The target was small ribosomal subunit protein bS16 from Thermodesulfobium.

Target sequence: MVRIRLQRVGSKNRPSYRIVVAEKRDPLKGKTQDVIGFYNPLPEKALFKIDVEKYNNYISKGAKPSETVEKLFAKFINTKE

Starting minibinder sequence: HEPEDNLELDAEYLVLVREHPADGSPDKDYRGRIRLMRRSGKFMLALLANGTGYLFEARTMRDAREMLREQGFEFIKIIEKLQ

Folding the sequences together gives this model.
């Protein structure tokens, strides 16, 4: 099972995140981690960056985004409300 | 001419962008799509170019130009409105 989640990489007072894809551990195969994006929540330089082709491709293969990633993607792509 | 105020909310535009690679590789021009959105009282621009999506706070292309330069891109022009 493949999951898409945020990986924190910033400092304590300047959080930033990688958007990563991680596969469920397989006894026959080592872990695989793919970085498909970046998120900076800082108010003065808010930036959401994602490889849309990779994201959609993983989703089509049954990847499960975390609730946080799913909401973040929807928040920045769709403007309902 | 001042085109930065011509974007319509939720309209999508075909744009020309130029990539300036940091490693000194030649610049590349490619077509992208951009959409102005309003979210929680903020204006946001969504850009899809070369398979990569960007979403950042900006109301006009003038504002977006500076954010794009930090990412190694230059906005060249709006080609046409799509829908």
């Amino acid at each position: 099972m493949v999951r898409i989640r945020l990986q924190r990489v910033g400092s304590k007072n300047r959080p930033s995140y990688r958007i990563v894809v991680a596969e469920k551990r397989d006894p026959l195969k080592g872990k695989t981690q793919d970085v498909i994006g970046f998120y900076n929540p800082l108010p003065e330089k808010a930036l959401f960056k994602i490889d849309v082709e990779k994201y959609n491709n993983y989703i089509s293969k049954g990847a499960k985004p975390s609730e946080t990633v799913e909401k973040l993607f929807a928040k920045f792509i769709n403007t309902k409300e | 001419h001042e085109p930065e105020d011509n974007l319509e909310l939720d309209a999508e535009y075909l744009v020309l962008v130029r990539e300036h690679p940091a490693d000194g590789s030649p610049d590349k021009d490619y077509r992208g799509r951009i959409r102005l959105m309003r979210r929680s009282g903020k204006f946001m621009l969504a850009l899809l170019a070369n398979g990569t999506g960007y979403l950042f706070e900006a109301r006009t292309m003038r504002d977006a130009r500076e954010m794009l330069r930090e990412q190694g891109f230059e906005f060249i022009k709006i080609i046409e409105k799509l829908q």

Nothing was measured in the lab; all structures and effects on binding were predicted by a model.

## Round 1: Arg39Ile

The binder's loop residue Arg39, which grazed target Asn78, Thr79 and Lys80, became isoleucine. With this edit, the target was predicted to be held about equally tightly. Ile39 only brushed target Lys75, suggesting a peripheral position. The starting design remained the current lead.

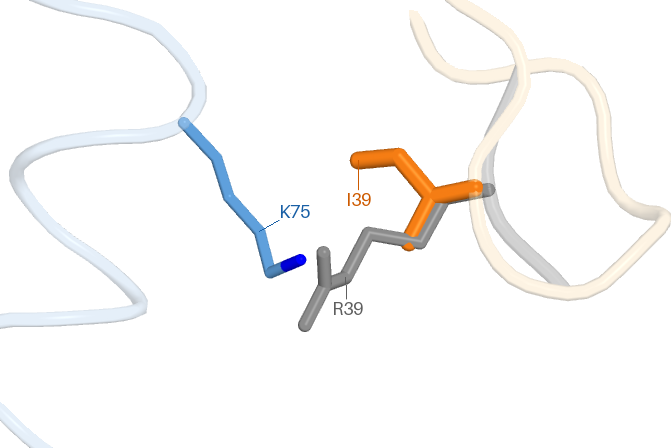
Arg39Ile near target Lys75, with the old binder laid onto the new pose, the old side chain gray, the new one orange and target residues blue. In every panel, a dashed line is a polar contact in that particular model; the description keeps to bonds found in a majority of the models.

## Round 2: Leu55Ile

Leu55Ile altered a residue in the binder's fourth strand that lay against target Phe48 and shared a backbone hydrogen bond with it. Binding dropped, per the model, and the edit was discarded. No reliable pose emerged; isoleucine's branch next to the backbone may have fitted poorly against Phe48.

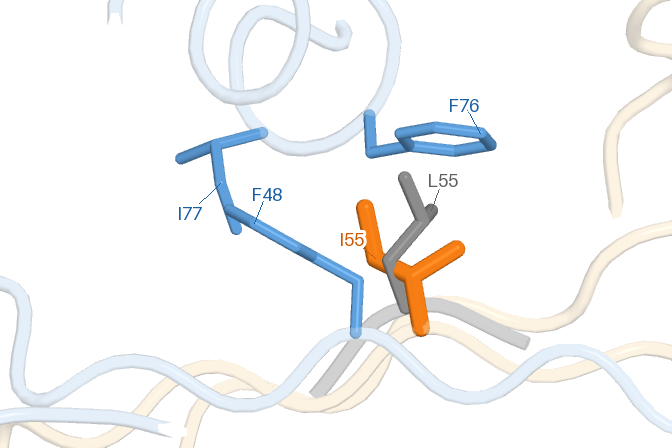
Leu55Ile with target Phe48, Phe76 and Ile77.

## Round 3: Thr52Ile

Thr52, on the same binder strand and touching target Lys49, became isoleucine. According to the prediction, the variant bound better than the current lead, which it replaced. Ile52 reached target Asp51 as well as Lys49, probably covering more of their side-chain carbons with its larger nonpolar surface.

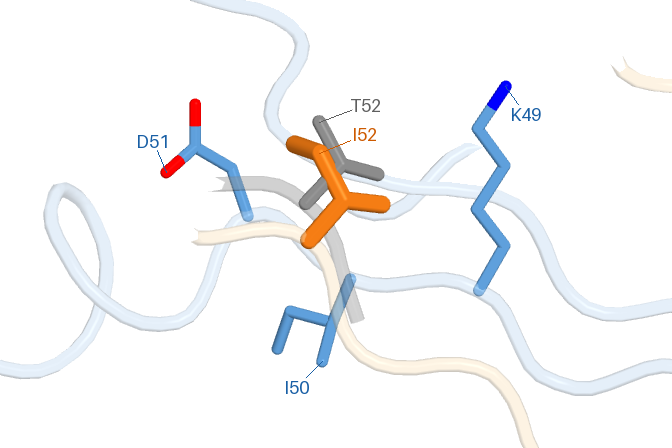
Thr52Ile with target Lys49, Ile50 and Asp51.

## Round 4: Arg38Met and Phe56Asn

Arg38Met changed a binder loop residue that skimmed target Glu81, while Phe56Asn removed a fourth-strand ring resting on target Leu47. The target was expected to be held far more weakly, and neither edit was kept. The variant could not be placed with confidence. Losing hydrophobic cover for Leu47 was a plausible cause, though the edits were not separated.

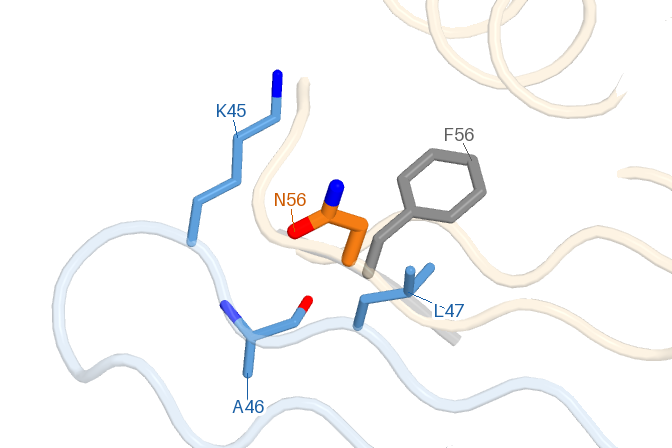
Phe56Asn with target Lys45, Ala46 and Leu47.

## Round 5: Leu55Ile

Leu55Ile recurred in the Ile52 background, where binder Leu55 contacted target Lys75 and Phe76 besides Phe48. Modelled binding fell, so leucine stayed. The pose was again uncertain, and the repeated loss suggested that shape mattered here beyond hydrophobicity alone.

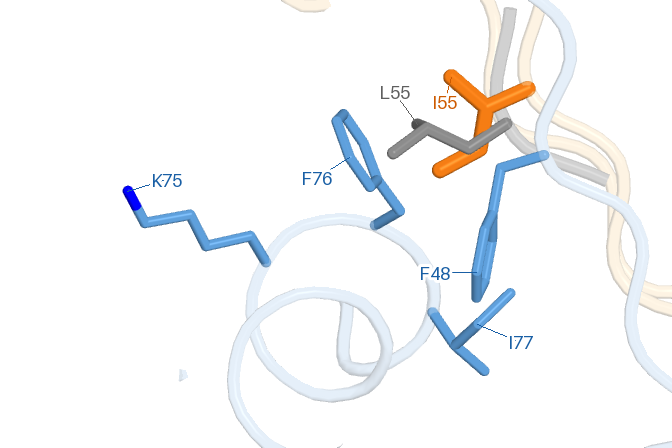
Leu55Ile with target Phe48, Lys75, Phe76 and Ile77.

## Round 6: Tyr54Trp and Leu55Ile

Tyr54Trp enlarged the binder ring lying against target Lys49, and Leu55Ile reshaped its neighbour beside target Phe48, Lys75 and Phe76. The variant was predicted to bind worse than the current lead and was set aside. It gave no dependable pose. Leu55Ile alone could have explained the loss, leaving tryptophan's effect unclear.

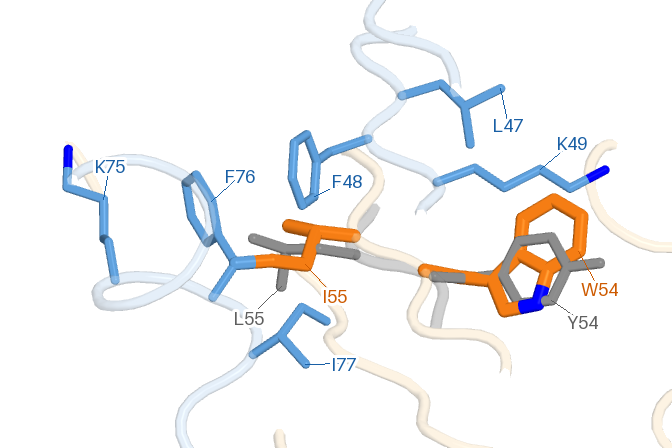
Tyr54Trp and Leu55Ile with target residues including Phe48, Lys49, Lys75 and Phe76.

## Round 7: Leu47Ile

The binder's own Leu47, in its third strand and just within reach of target Phe76, became isoleucine. The target was predicted to be held more tightly, and this became the current lead. Ile47 still only grazed Phe76, while binder Met67 and Glu70 lost their contact and salt bridge, respectively, with target Lys45. The contacts did not explain the gain; isoleucine's preference for strands may have steadied the sheet.

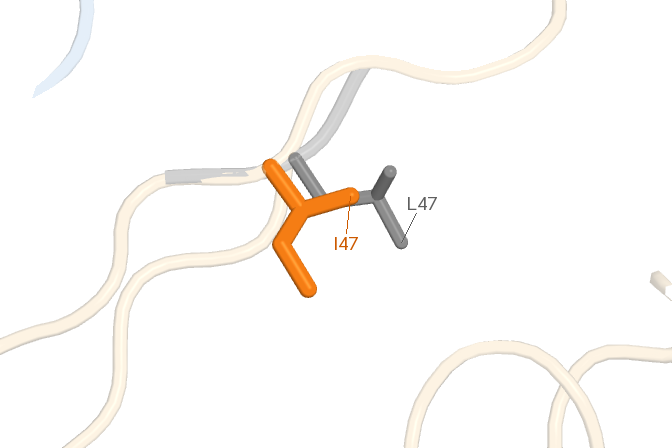
Leu47Ile, with no target residue close enough to draw.

## Round 8: Tyr54Phe

Tyr54Phe removed the hydroxyl from the binder ring resting on target Lys49. Binding weakened in the model, so tyrosine was retained. Phe54 kept that contact, and binder Met67 regained target Lys45. Neither accounted for the loss, though the hydroxyl may have suited the polar surroundings of Lys49.

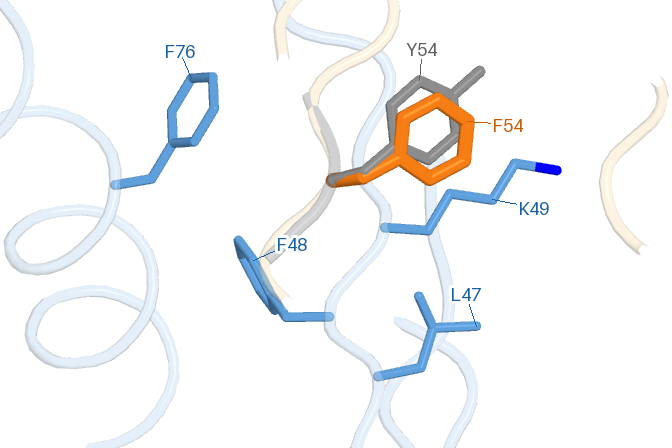
Tyr54Phe with target Leu47, Phe48, Lys49 and Phe76.

## Round 9: Arg59Asp

Arg59Asp reversed the charge of a binder loop residue with no consistent target contact. By prediction, the variant bound far better than the current lead and took its place. Asp59 lay against target Glu44 and formed a backbone hydrogen bond with it, while binder Arg33 gained contacts with target Lys80 and Glu81, including a hydrogen bond to the Lys80 backbone. Since Asp59 and Glu44 are both acidic, the benefit probably came from a loop shape that extended the backbone pairing.

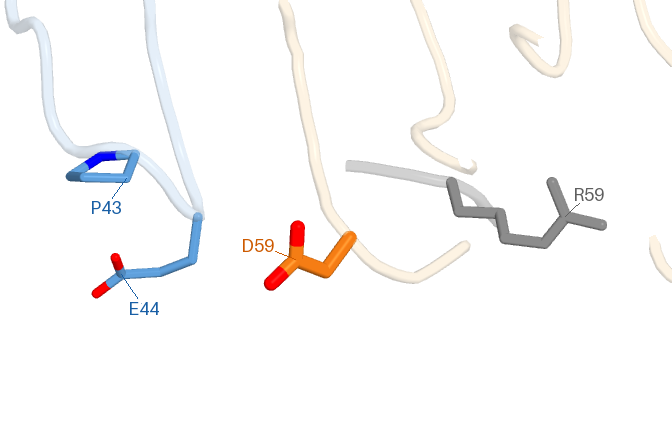
Arg59Asp with target Pro43 and Glu44, the old binder laid onto the new pose.

## Round 10: Gly53Arg and Glu57Gln

Gly53Arg and Glu57Gln changed binder residues whose backbones paired with target Ile50 and Ala46, respectively; Glu57 also formed a salt bridge with target Lys75. The computed hold on the target was far weaker, and both edits were dropped. The backbone bonds survived and Arg53 touched target Ile77, but the salt bridge and binder Arg33's contacts vanished. Lost charge, added bulk or both could have been responsible.

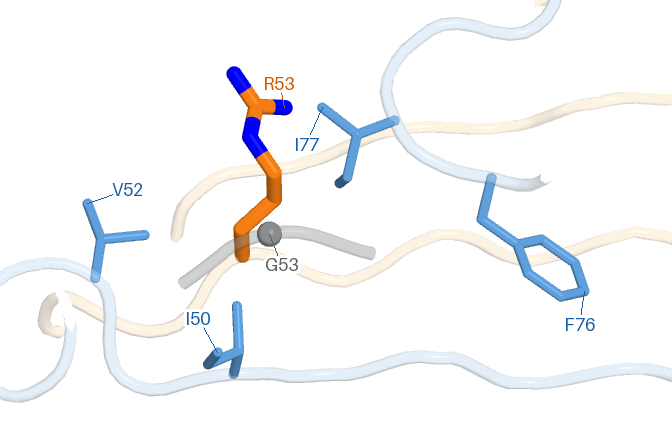
Gly53Arg with target Ile50, Val52, Phe76 and Ile77.

## Round 11: Gln71Met

Gln71, in the binder's first helix, touched target Leu47 and hydrogen-bonded to target Lys49 before it became methionine. Binding held roughly steady, per the model, and the current lead stood. Met71 kept only the Leu47 contact, so the hydrogen bond was perhaps dispensable or offset by nonpolar packing.

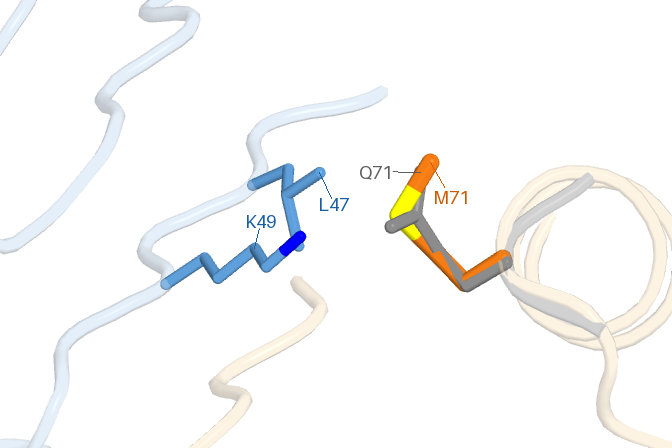
Gln71Met with target Leu47 and Lys49.

## Round 12: Gly51Glu

Gly51Glu added a side chain where a binder loop made a backbone hydrogen bond with target Val52. According to the prediction, the variant bound far worse than the current lead, and it was rejected. No trustworthy pose was found. The turn may have required glycine's small size or unusual backbone angles.

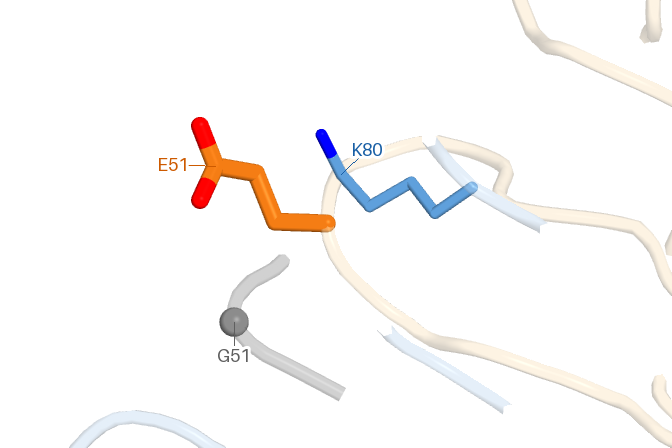
Gly51Glu with target Lys80, the variant laid onto the earlier design's pose.

## Round 13: Glu12Asp

Glu12Asp shortened a binder loop residue that brushed target Asn78, Thr79 and Glu81. The target was expected to be held about as tightly, and the edit was not adopted. Asp12 made no lasting target contact, implying that those glancing touches contributed little.

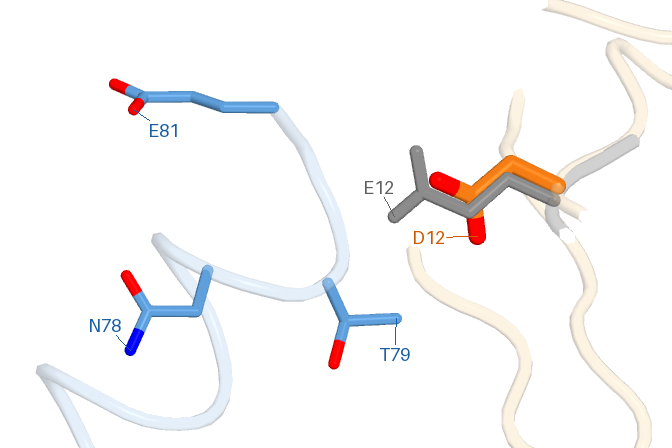
Glu12Asp with target Asn78, Thr79 and Glu81.

## Round 14: Tyr54Trp

Tyr54Trp came alone this time, at the binder position resting on target Lys49. Modelled binding dropped steeply, and tyrosine stayed. Trp54 still touched Lys49, but binder Arg33 lost target Lys80 and Glu81 to binder Arg35, and binder Met37 met target Thr79. The larger ring may have shifted the interface; taken with Tyr54Phe, this suggested that both tyrosine's size and its hydroxyl mattered.

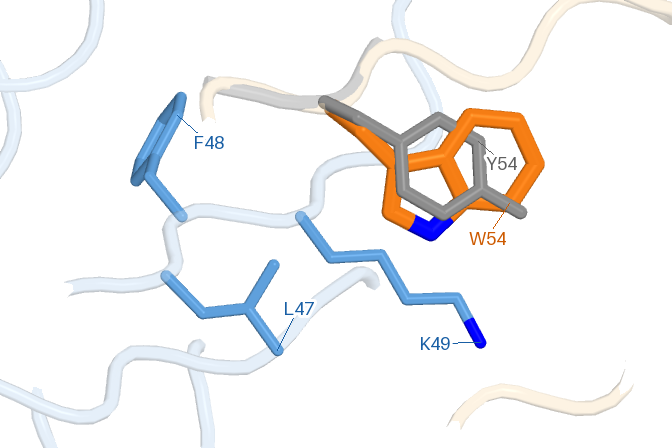
Tyr54Trp with target Leu47, Phe48 and Lys49.

## Round 15: Asp63His

Asp63His replaced an acid in the binder's first helix that sat against target Lys45. The variant was predicted to bind far worse than the current lead and was not kept. His63 had no stable target contact, and binder Arg33 lost its partners, although binder Arg35 hydrogen-bonded to the backbone of target Phe76. Removing negative charge beside Lys45 was a likely cause.

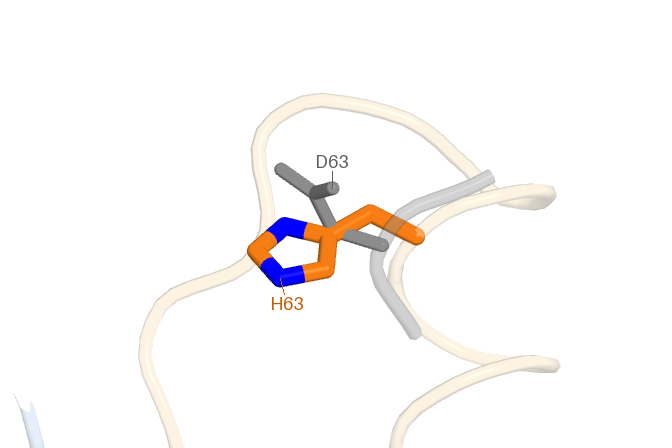
Asp63His, the old binder laid onto the new pose, with no target residue near enough to draw.

## Round 16: Tyr54Pro

Tyr54Pro put proline into the binder's fourth strand, in place of the ring against target Lys49. The predicted hold on the target was much weaker, leaving the current lead unchanged. The binder's placement was uncertain. Proline lacks an amide hydrogen and constrains the backbone, so it probably distorted the strand besides removing tyrosine's packing.

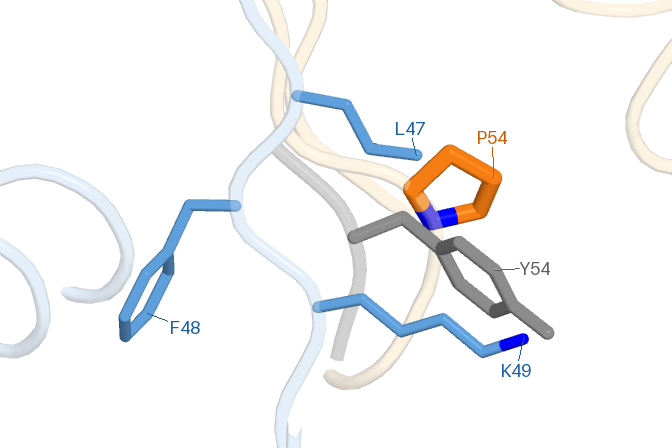
Tyr54Pro with target Leu47, Phe48 and Lys49, the variant laid onto the earlier design's pose.

## Round 17: Leu55Asn and Gln71Arg

Leu55Asn changed the binder side chain nestled among target Phe48, Lys75, Phe76 and Thr79, and Gln71Arg changed the one contacting target Leu47 and Lys49. Binding fell sharply, per the model, and neither edit advanced. Asn55 kept the backbone bond to Phe48 and added a hydrogen bond to the Phe76 backbone, but packed against Phe76 alone. Arg71 retained Leu47 without the Lys49 hydrogen bond. Binder Met44 lost target Thr79, and binder Ala46 and Leu48 lost target Lys80. A polar residue in a largely hydrophobic patch was plausibly costly, but Gln71Arg may have contributed.

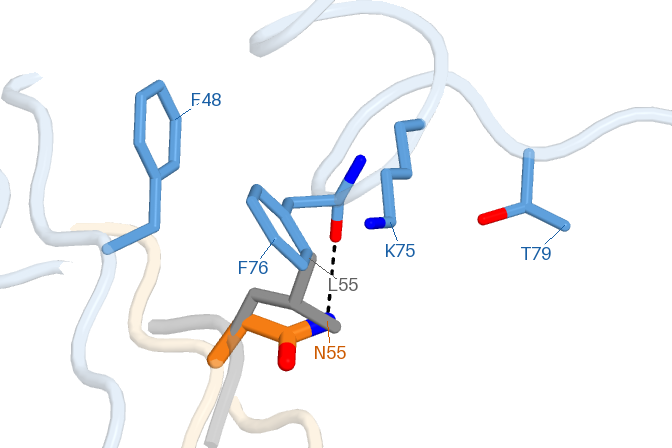
Leu55Asn with target Phe48, Lys75, Phe76 and Thr79.

## Round 18: Arg33Lys and Met37Asp

Arg33Lys and Met37Asp both fell in the binder's second strand. Arg33 had touched target Lys80 and Glu81 and hydrogen-bonded to their backbones, whereas Met37 had no persistent contact. According to the prediction, the variant bound better than the current lead, and both edits were kept. Lys33 only rested against Lys80, Asp37 found no steady partner, and binder Met44 lost target Thr79. The contacts did not explain the gain, and neither edit could be credited alone.

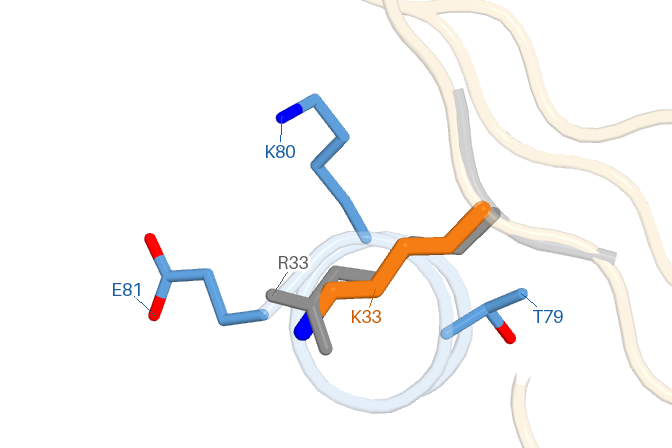
Arg33Lys with target Thr79, Lys80 and Glu81.

## Final design

The best design overall came from round 18 and carried Arg33Lys, Met37Asp, Leu47Ile, Thr52Ile and Arg59Asp. It was predicted to bind far better than the start, with a confidently modelled interface.

Final sequence: HEPEDNLELDAEYLVLVREHPADGSPDKDYRGKIRLDRRSGKFMLAILANGIGYLFEADTMRDAREMLREQGFEFIKIIEKLQ

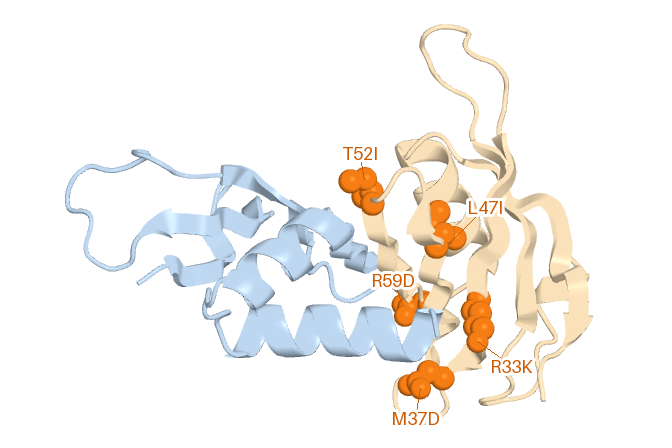
The whole final complex, with the target pale blue, the binder pale orange and side chains that differ from the start as orange spheres.

## What the target wanted from a binder

The predictions favored a binder strand paired edge to edge with a target strand. Backbone hydrogen bonds joined binder positions 51, 53, 55, 57 and 59 to target Val52, Ile50, Phe48, Ala46 and Glu44, respectively.

Along that stretch of the binder, they favored glycine at 51, isoleucine at 52 over target Lys49 and Asp51, tyrosine at 54 against Lys49, leucine at 55 against target Phe48 and Phe76, and aspartate at 59. Elsewhere they preferred binder Asp63 beside target Lys45 and, for unclear reasons, binder Ile47 and the Lys33 and Asp37 pair. Paired edits gave less certain support for keeping binder position 53 small, 56 aromatic over target Leu47, and 57 acidic opposite target Lys75. Binder positions 12, 39 and 71 tolerated the single edits tried.

The changes to avoid, by these predictions, were a bulky side chain at 51, proline in the pairing strand, loss of the acids facing target Lys45 or possibly Lys75, and probably a polar residue at 55. Even close substitutes for binder Tyr54 and Leu55 weakened predicted binding.